# Antibody Fv designs against the mercuric resistance regulator MerR

The target is the mercuric resistance operon regulatory protein, a MerR family transcriptional regulator from Pseudomonadota.

Target sequence: MSYCLSIGALARRTGVKVETIRYYEKIGLLAAPARSAGDHRQYREPALRRLVFIRRARELGFTLDEVRELLALADGGGSCQEVKNVALAHLAGVRERIADLQRLAGSLETLTRRCETASGAAGHCPLIDDLLGG

Starting Fv, numbered sequentially along each chain: VH: QVKLQQSGAEFVKAGASVKLSCKTSGYTFTDYYMHWVKQSPGQGLEWIGEIYPGSGYTNYNQKFKGKATLTVDKSSSTAYMHLNSLTSEDSAVYYCTSWIGLEPSWGQGTTVTVSS VL: DIELTQSPLSLPVSLGDQASISCTSSQSLLLDGEYNAVHWYLQKPGQSPKLLIYTNSNRASGVPDRFSGSGSGTDFTLKISRVEAADLGIYFCSQTLSSPDTFGGGTKLEIK

Predicted complex (target, then binder):
Amino acid sequence: MSYCLSIGALARRTGVKVETIRYYEKIGLLAAPARSAGDHRQYREPALRRLVFIRRARELGFTLDEVRELLALADGGGSCQEVKNVALAHLAGVRERIADLQRLAGSLETLTRRCETASGAAGHCPLIDDLLGG
Amino acid sequence: QVKLQQSGAEFVKAGASVKLSCKTSGYTFTDYYMHWVKQSPGQGLEWIGEIYPGSGYTNYNQKFKGKATLTVDKSSSTAYMHLNSLTSEDSAVYYCTSWIGLEPSWGQGTTVTVSS
Amino acid sequence: DIELTQSPLSLPVSLGDQASISCTSSQSLLLDGEYNAVHWYLQKPGQSPKLLIYTNSNRASGVPDRFSGSGSGTDFTLKISRVEAADLGIYFCSQTLSSPDTFGGGTKLEIK
């Protein structure tokens, strides 16, 4: 005899909102669950595992389309190379964002260093000048 | 290639019944909900209901309970909608549609014309 | 049921104009992150609806970048930056957040 979770219990265990779980069913990321006599959704362990995977991939910044591709590969017996290709495409975007943040950090370091270099004189702080437009 | 091929136009008398079909190919029929949508002449779209072919689970718009019955034949990958007790208000184009992933696929529509 | 209200009902344009179509929901359509469960379709005469935008901001396969969706929560806008003859027809928004799925009443984009 297998046990099952209500949609509320599934949401609490995974941290995924009920409305989001319903949408994942609509678009085929999750299989439709069995229903109780009262028409309430009943989820079994495979649904829990699948939702945990979806949540973790989303936390890593994969889009829903990318998650769908990964699940299709897993469901259809896709190759490790195909999975790697999806992950590499996502990694490229992540690295671009890291580079942007590194450039921002460099700009802030330069700005603060200018303020330190000028601070021994009775000059204006460059941070305030930049914020005020000059 | 995902394809939803609907049955041909229906010309029926008021009070009769009709059964519309939606034959699918290019995806795993049992893994996705099939939806049915009504478009009345010059009007917007109304969602009739859904069926999950893998289990036979159905959910209907309350407006269409008692009017529409959704079924599937898994062996032929075909969805059906039965409309009973037809009136002139049932004259419309009926679509099947399925969300295969993030983008829905639509059938070409079946025109039902109900005469008095 | 979630009600979707589109405006305008008719939108006459010249080719090359920008067009904007509004869809307002009776309740929030917000999903995970920035996704909203609102979608935009174009229906040309004699054809089934064709998806343009899903989840508010994502263009469907083959849809040119002159189409864009914006908004969040309850208020959504479809924009067409340069209208072409192929863009004429009736536009519908739809929501898939909660059953029953519902559709806006449509906006006819036409030459004037």

All structures and binding effects described here come from prediction, not measurement.

## The VH loops around Ile27 and Arg35

The substitutions VH Y57F + VL L31M weaken predicted binding. In the starting sequence, VH Tyr57 hydrogen-bonds to and rests against target Arg35, while VL Leu31 lies on target Tyr23. Phenylalanine lacks the hydroxyl and methionine is more flexible, but the variant cannot be placed reliably, so the cause stays open. The starting sequence remains the parent.

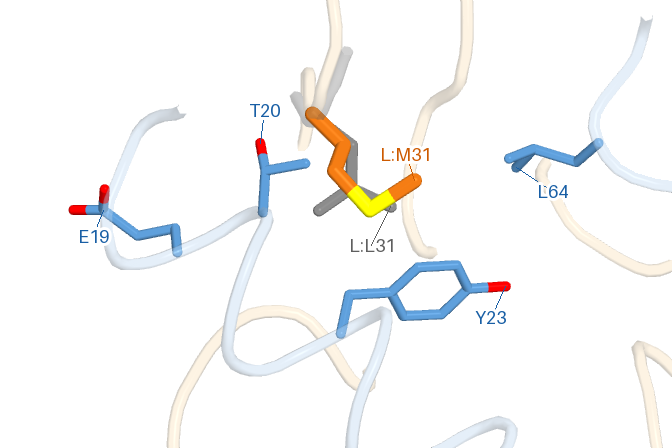
VL L31M beside target Glu19, Thr20, Tyr23 and Leu64, with the old side chain gray, the new one orange and target residues blue. Here and below, any dashes link polar atoms that lie close in one sampled model; a bond that most other predictions lack is treated as absent in the text.

The VH Y33L + Y57E + L102G variant is predicted to bind far better and becomes the parent sequence. In CDR-H3, VH Gly102 gives up leucine's packing on target Ile27, Leu64 and Asp65 for a backbone hydrogen bond with Ile27. VH Glu57 forms a salt bridge with target Arg35, and VH position 33 moves from target Ala32 to Lys26.

The pose shifts, pairing VH Glu50 with target Lys26 and the VH Asp31 backbone with target Ala32, while VL Asp32 and Tyr35 lose polar contacts. Removing bulk may let the loop settle closer, though no substitution is isolated.

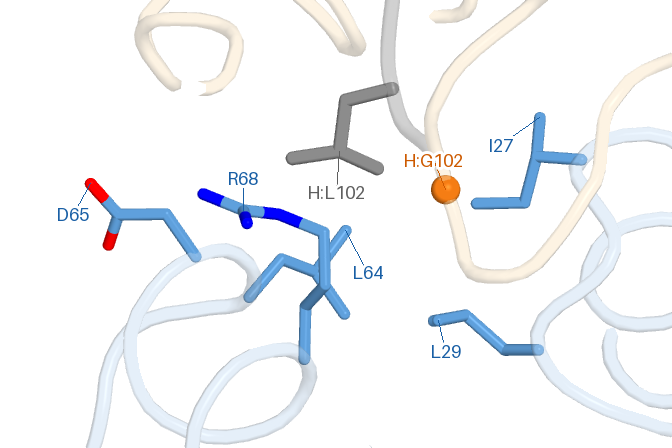
VH L102G with target Ile27, Leu29, Leu64, Asp65 and Arg68.

The VH Y52N + I100V variant is predicted to bind more avidly than the parent sequence, and is carried forward. In CDR-H2, VH Tyr52 touches target Ala32 and hydrogen-bonds to Arg41; the shorter asparagine instead bonds to the backbone of target Pro33, and VH Leu33 returns to Ala32. A compact amide may suit this exposed loop. VH position 100 only grazes target Gly28 with either side chain.

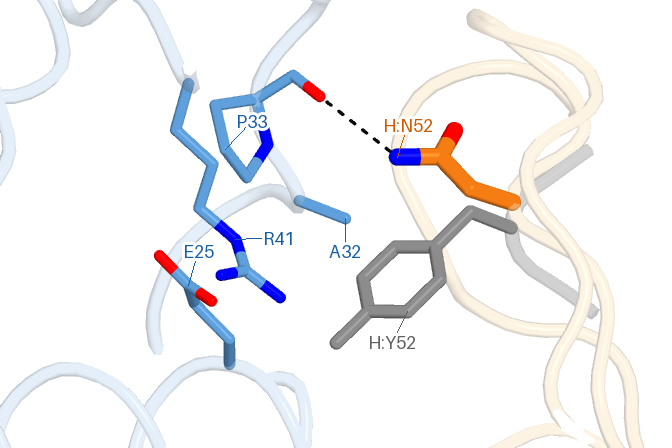
VH Y52N with target Glu25, Ala32, Pro33 and Arg41.

Introduced into the parent sequence, VH N52D + E57Y + G102L + VL A37L produces a large predicted loss in binding and is dropped. No dependable pose emerges. Aspartate cannot donate a hydrogen bond to target Pro33, and the leucines may crowd the places where VH Gly102 meets target Ile27 and VL Ala37 meets target Tyr23. VH Glu57 by now only brushes target Arg41, so its replacement has little contact to lose.

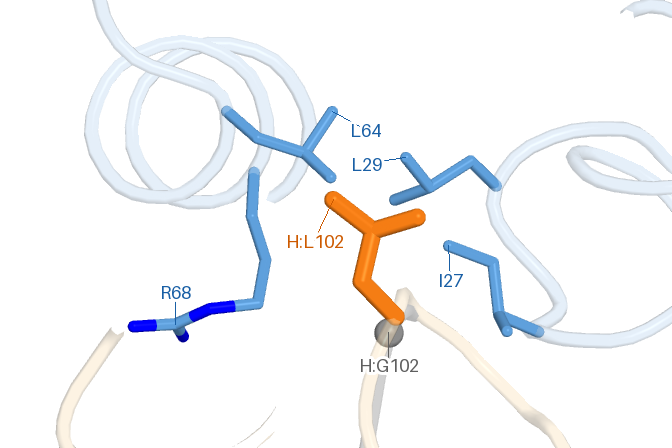
VH G102L, laid onto the earlier design's pose, with target Ile27, Leu29, Leu64 and Arg68.

## The surface around Tyr23, Lys26 and Leu64

With VH E50R + G102F + VL T55I, the Fv is expected to bind far less avidly, so the parent sequence stays. VH Arg50 replaces a salt bridge to target Lys26 with a like charge. In CDR-L2, VL Ile55 keeps threonine's contact with target Leu64 but loses both packing and hydrogen bonding to Tyr23. VH Phe102 retains the backbone bond and adds packing on target Ile27, Leu29, Leu64 and Arg68, apparently without compensating.

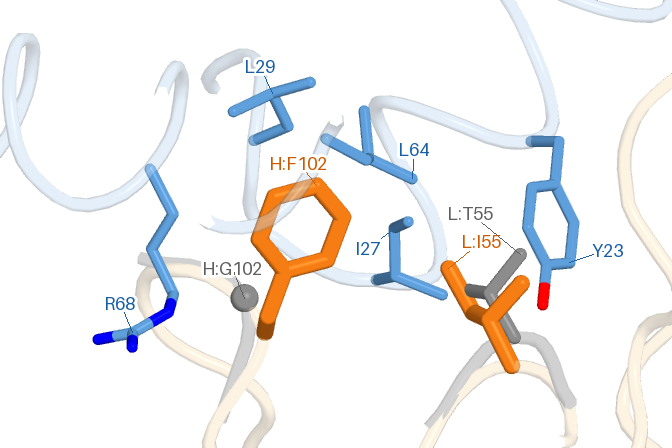
VH G102F and VL T55I with target Tyr23, Ile27, Leu29, Leu64 and Arg68.

For VH G102D + VL T55S, predicted binding worsens sharply, and neither is kept. VH Asp102 loses the backbone bond to target Ile27 and hardly reaches Arg68, while VH Gly101 loses its bond to target Gly28. VL Ser55 still hydrogen-bonds to target Tyr23 but, lacking threonine's methyl, no longer packs against it or Leu64.

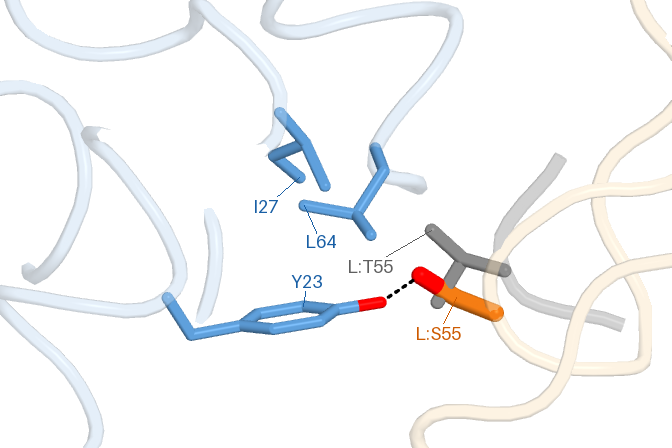
VL T55S with target Tyr23, Ile27 and Leu64.

The VH G102S + VL Y35A + N36D + T55I variant binds far worse in the model and is set aside. In CDR-L1, VL Tyr35 spans target Tyr23, Tyr24, Arg58 and Leu64, hydrogen-bonding to Tyr24 and Arg58; alanine keeps none of this. VL Asp36 loses a marginal touch on target Tyr23, and VL Ile55 again holds only Leu64. VH Ser102 meets target Arg68, but the backbone bonds to Ile27 and Gly28 disappear, so smallness alone seems insufficient there.

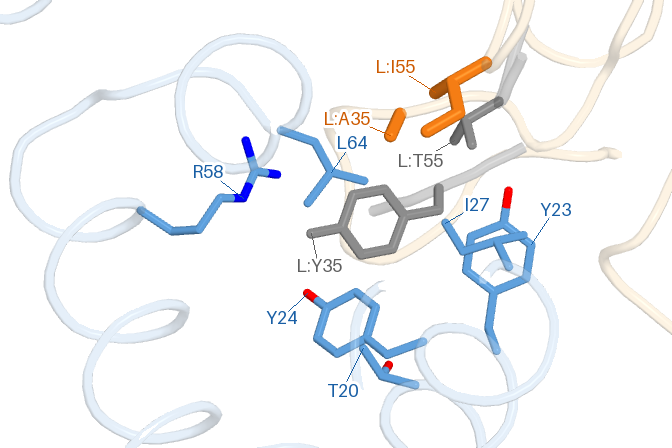
VL Y35A and T55I with target Thr20, Tyr23, Tyr24, Ile27, Arg58 and Leu64.

The VH E57Y + W99Y + VL A37P variant is predicted to bind less avidly than the parent sequence, which is retained. VH Trp99 covers target Lys26 and Ile27, whereas the smaller tyrosine reaches only Ile27. That lost cover may outweigh the new packing of VH Tyr57 on target Arg35 and Asp39. VL Pro37 stays against target Tyr23, although VL Tyr35 leaves it.

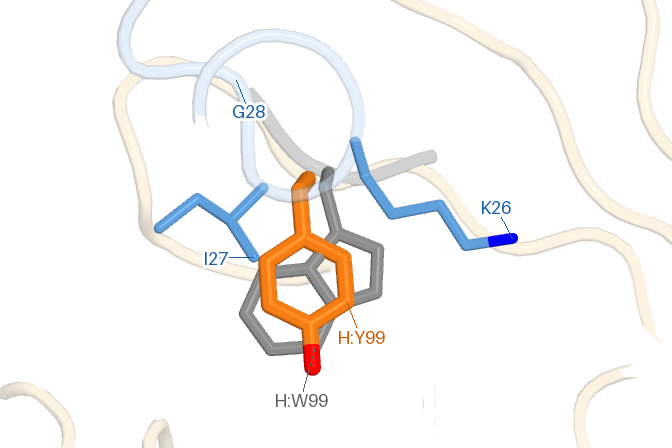
VH W99Y with target Lys26, Ile27 and Gly28.

## CDR-H3 and the flanking VL contacts

Introduced into the parent sequence, VH G102A + E103R + P104N + VL T96V produces a predicted gain in binding, and all are carried forward. VH Ala102 preserves the backbone bond to target Ile27 while adding contact with Leu29 and Arg68. In CDR-L3, VL Val96 extends threonine's packing on target Lys26 to Tyr23. These small nonpolar additions plausibly help, even as VH Arg103 forfeits glutamate's salt bridge to target Arg68. VH position 104 has no stable contact before or after.

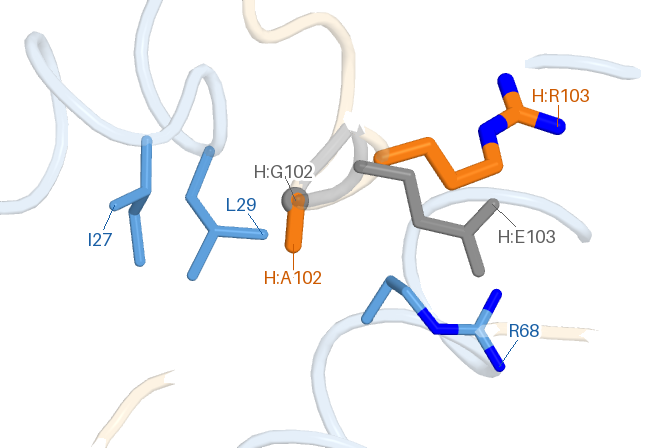
VH G102A and E103R with target Ile27, Leu29 and Arg68.

With VH V100I + G101E + VL L31A, the Fv is expected to bind less avidly, and the design is dropped. VH Glu101 keeps the backbone bond to target Gly28 but brings negative charge near Asp75. VL Ala31 loses all of leucine's packing on target Glu19, Thr20 and Tyr23. Either could account for the loss; VH position 100 remains peripheral.

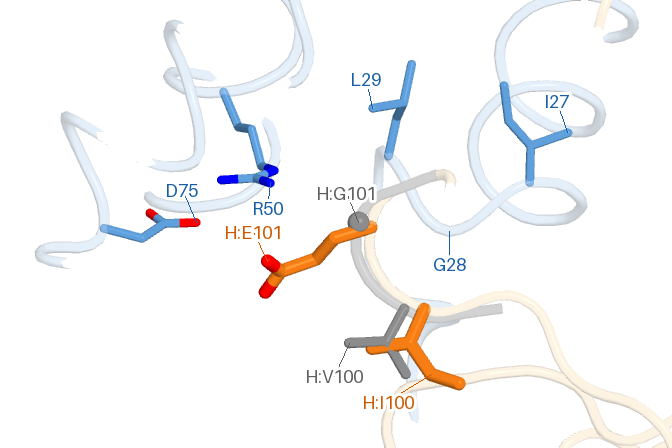
VH G101E and V100I with target Ile27, Gly28, Leu29, Arg50 and Asp75.

Under VH N52R + W99F + VL L31W, predicted binding falls steeply, leaving the parent sequence in place. VH Arg52 trades the bond to target Pro33 for a salt bridge with Glu25, but also crowds the like-charged Arg41. VH Phe99, like tyrosine, misses target Lys26. VL Trp31 bonds to the backbone of target Glu19 and keeps Tyr23, but gives up Thr20.

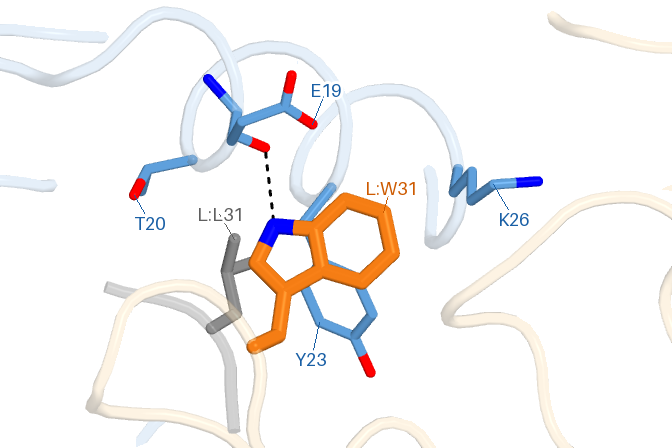
VL L31W with target Glu19, Thr20, Tyr23 and Lys26.

The VH G101E + VL T55L + N58D variant is predicted to bind far worse and is not kept. VH Glu101 again approaches target Asp75. VL Asp58 loses asparagine's bond to the backbone of target Asp65 and barely meets that residue, perhaps through charge repulsion. VL Leu55 packs on target Tyr23 and Leu64 but has no hydroxyl for hydrogen bonding.

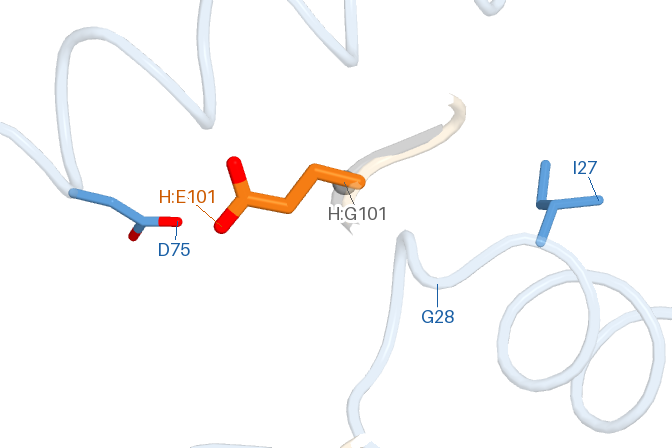
VH G101E with target Ile27, Gly28 and Asp75.

## The edges near Arg35, Asp65 and Lys17

The VH S55Y + V100T + VL N58V variant is predicted to bind less avidly than the parent sequence, which stands. In CDR-H2, VH Tyr55 lies on target Pro33 and Ala34, whereas serine touches Arg35. VL Val58 still contacts target Asp65 but cannot hydrogen-bond through its side chain. VH Thr100 stays marginal. VH Leu33 and Trp99 both leave target Lys26, which may contribute.

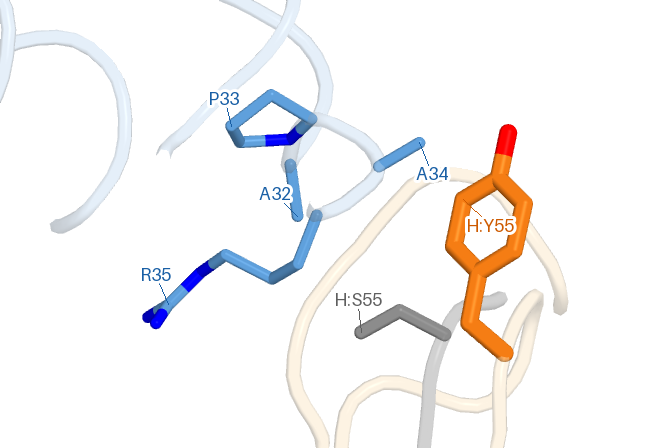
VH S55Y with target Ala32, Pro33, Ala34 and Arg35.

Introduced into the parent sequence, VH E50A + VL D32N + N58S produces no net change in predicted binding and is not adopted. Salt bridges vanish between VH position 50 and target Lys26, and between VL position 32 and target Lys17. However, VL Asn32 hydrogen-bonds to target Thr20, and VL Ser58 to Asp65. The bridges may be dispensable, or the new bonds may offset them.

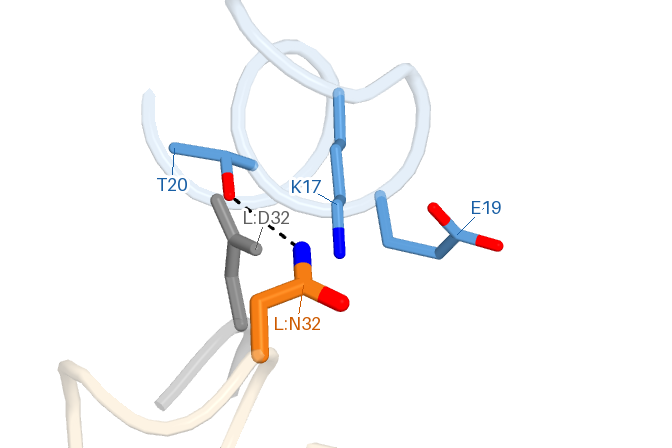
VL D32N with target Lys17, Glu19 and Thr20.

With VH D31W + W99Y + VL D32P + T55P, the Fv is expected to bind less avidly, and the parent sequence is kept. VH Trp31 merely reproduces aspartate's contacts with target Ala31 and Ala32. VL Pro32 exchanges the salt bridge to target Lys17 for contacts with Glu19 and Thr20. Familiar losses may matter more: VH Tyr99 misses target Lys26, and VL Pro55 cannot supply threonine's bond to target Tyr23.

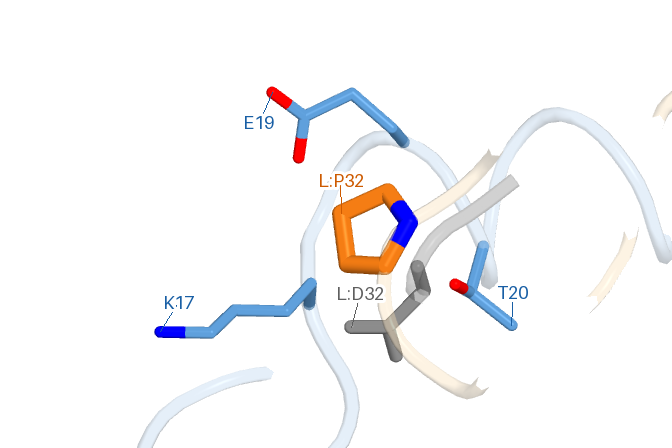
VL D32P with target Lys17, Glu19 and Thr20.

## What the target wants from a binder

The best design carries VH Y33L + Y52N + Y57E + I100V + L102A + E103R + P104N + VL T96V. It is predicted to bind far better than the start, with a confidently modelled interface.

Final sequence: VH: QVKLQQSGAEFVKAGASVKLSCKTSGYTFTDYLMHWVKQSPGQGLEWIGEINPGSGETNYNQKFKGKATLTVDKSSSTAYMHLNSLTSEDSAVYYCTSWVGARNSWGQGTTVTVSS VL: DIELTQSPLSLPVSLGDQASISCTSSQSLLLDGEYNAVHWYLQKPGQSPKLLIYTNSNRASGVPDRFSGSGSGTDFTLKISRVEAADLGIYFCSQVLSSPDTFGGGTKLEIK

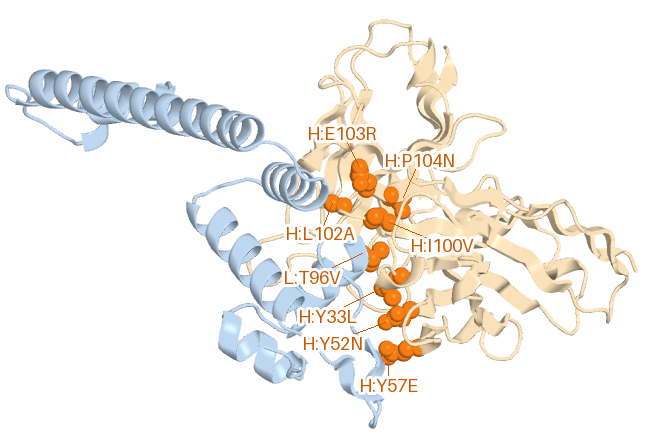
The final complex, with the target pale blue, the binder pale orange and side chains that differ from the start as orange spheres.

Because substitutions always come in groups, these preferences are inferences. The predictions favor a CDR-H3 that pairs its backbone with target Ile27 and Gly28, using glycine at VH 101 and alanine or glycine at VH 102, with VH Trp99 covering Lys26 and Ile27. Along the target's Ala32–Pro33 loop they favor VH Leu33, a backbone bond from VH position 31 and a compact hydrogen-bond donor at VH 52.

Around target Tyr23 and Leu64, they favor moderate nonpolar side chains at VL 31 and 96, tyrosine at VL 35 reaching Tyr24 and Arg58, and threonine at VL 55 for both hydroxyl and methyl. Target Asp65 suits a neutral donor, asparagine or serine, at VL 58.

The predictions disfavor positive charge beside target Lys26 or Arg41, negative charge beside Asp65 or Asp75, smaller aromatics at VH 99, and bulky or polar side chains at VH 102. Individual salt bridges appear more negotiable than close packing and backbone pairing.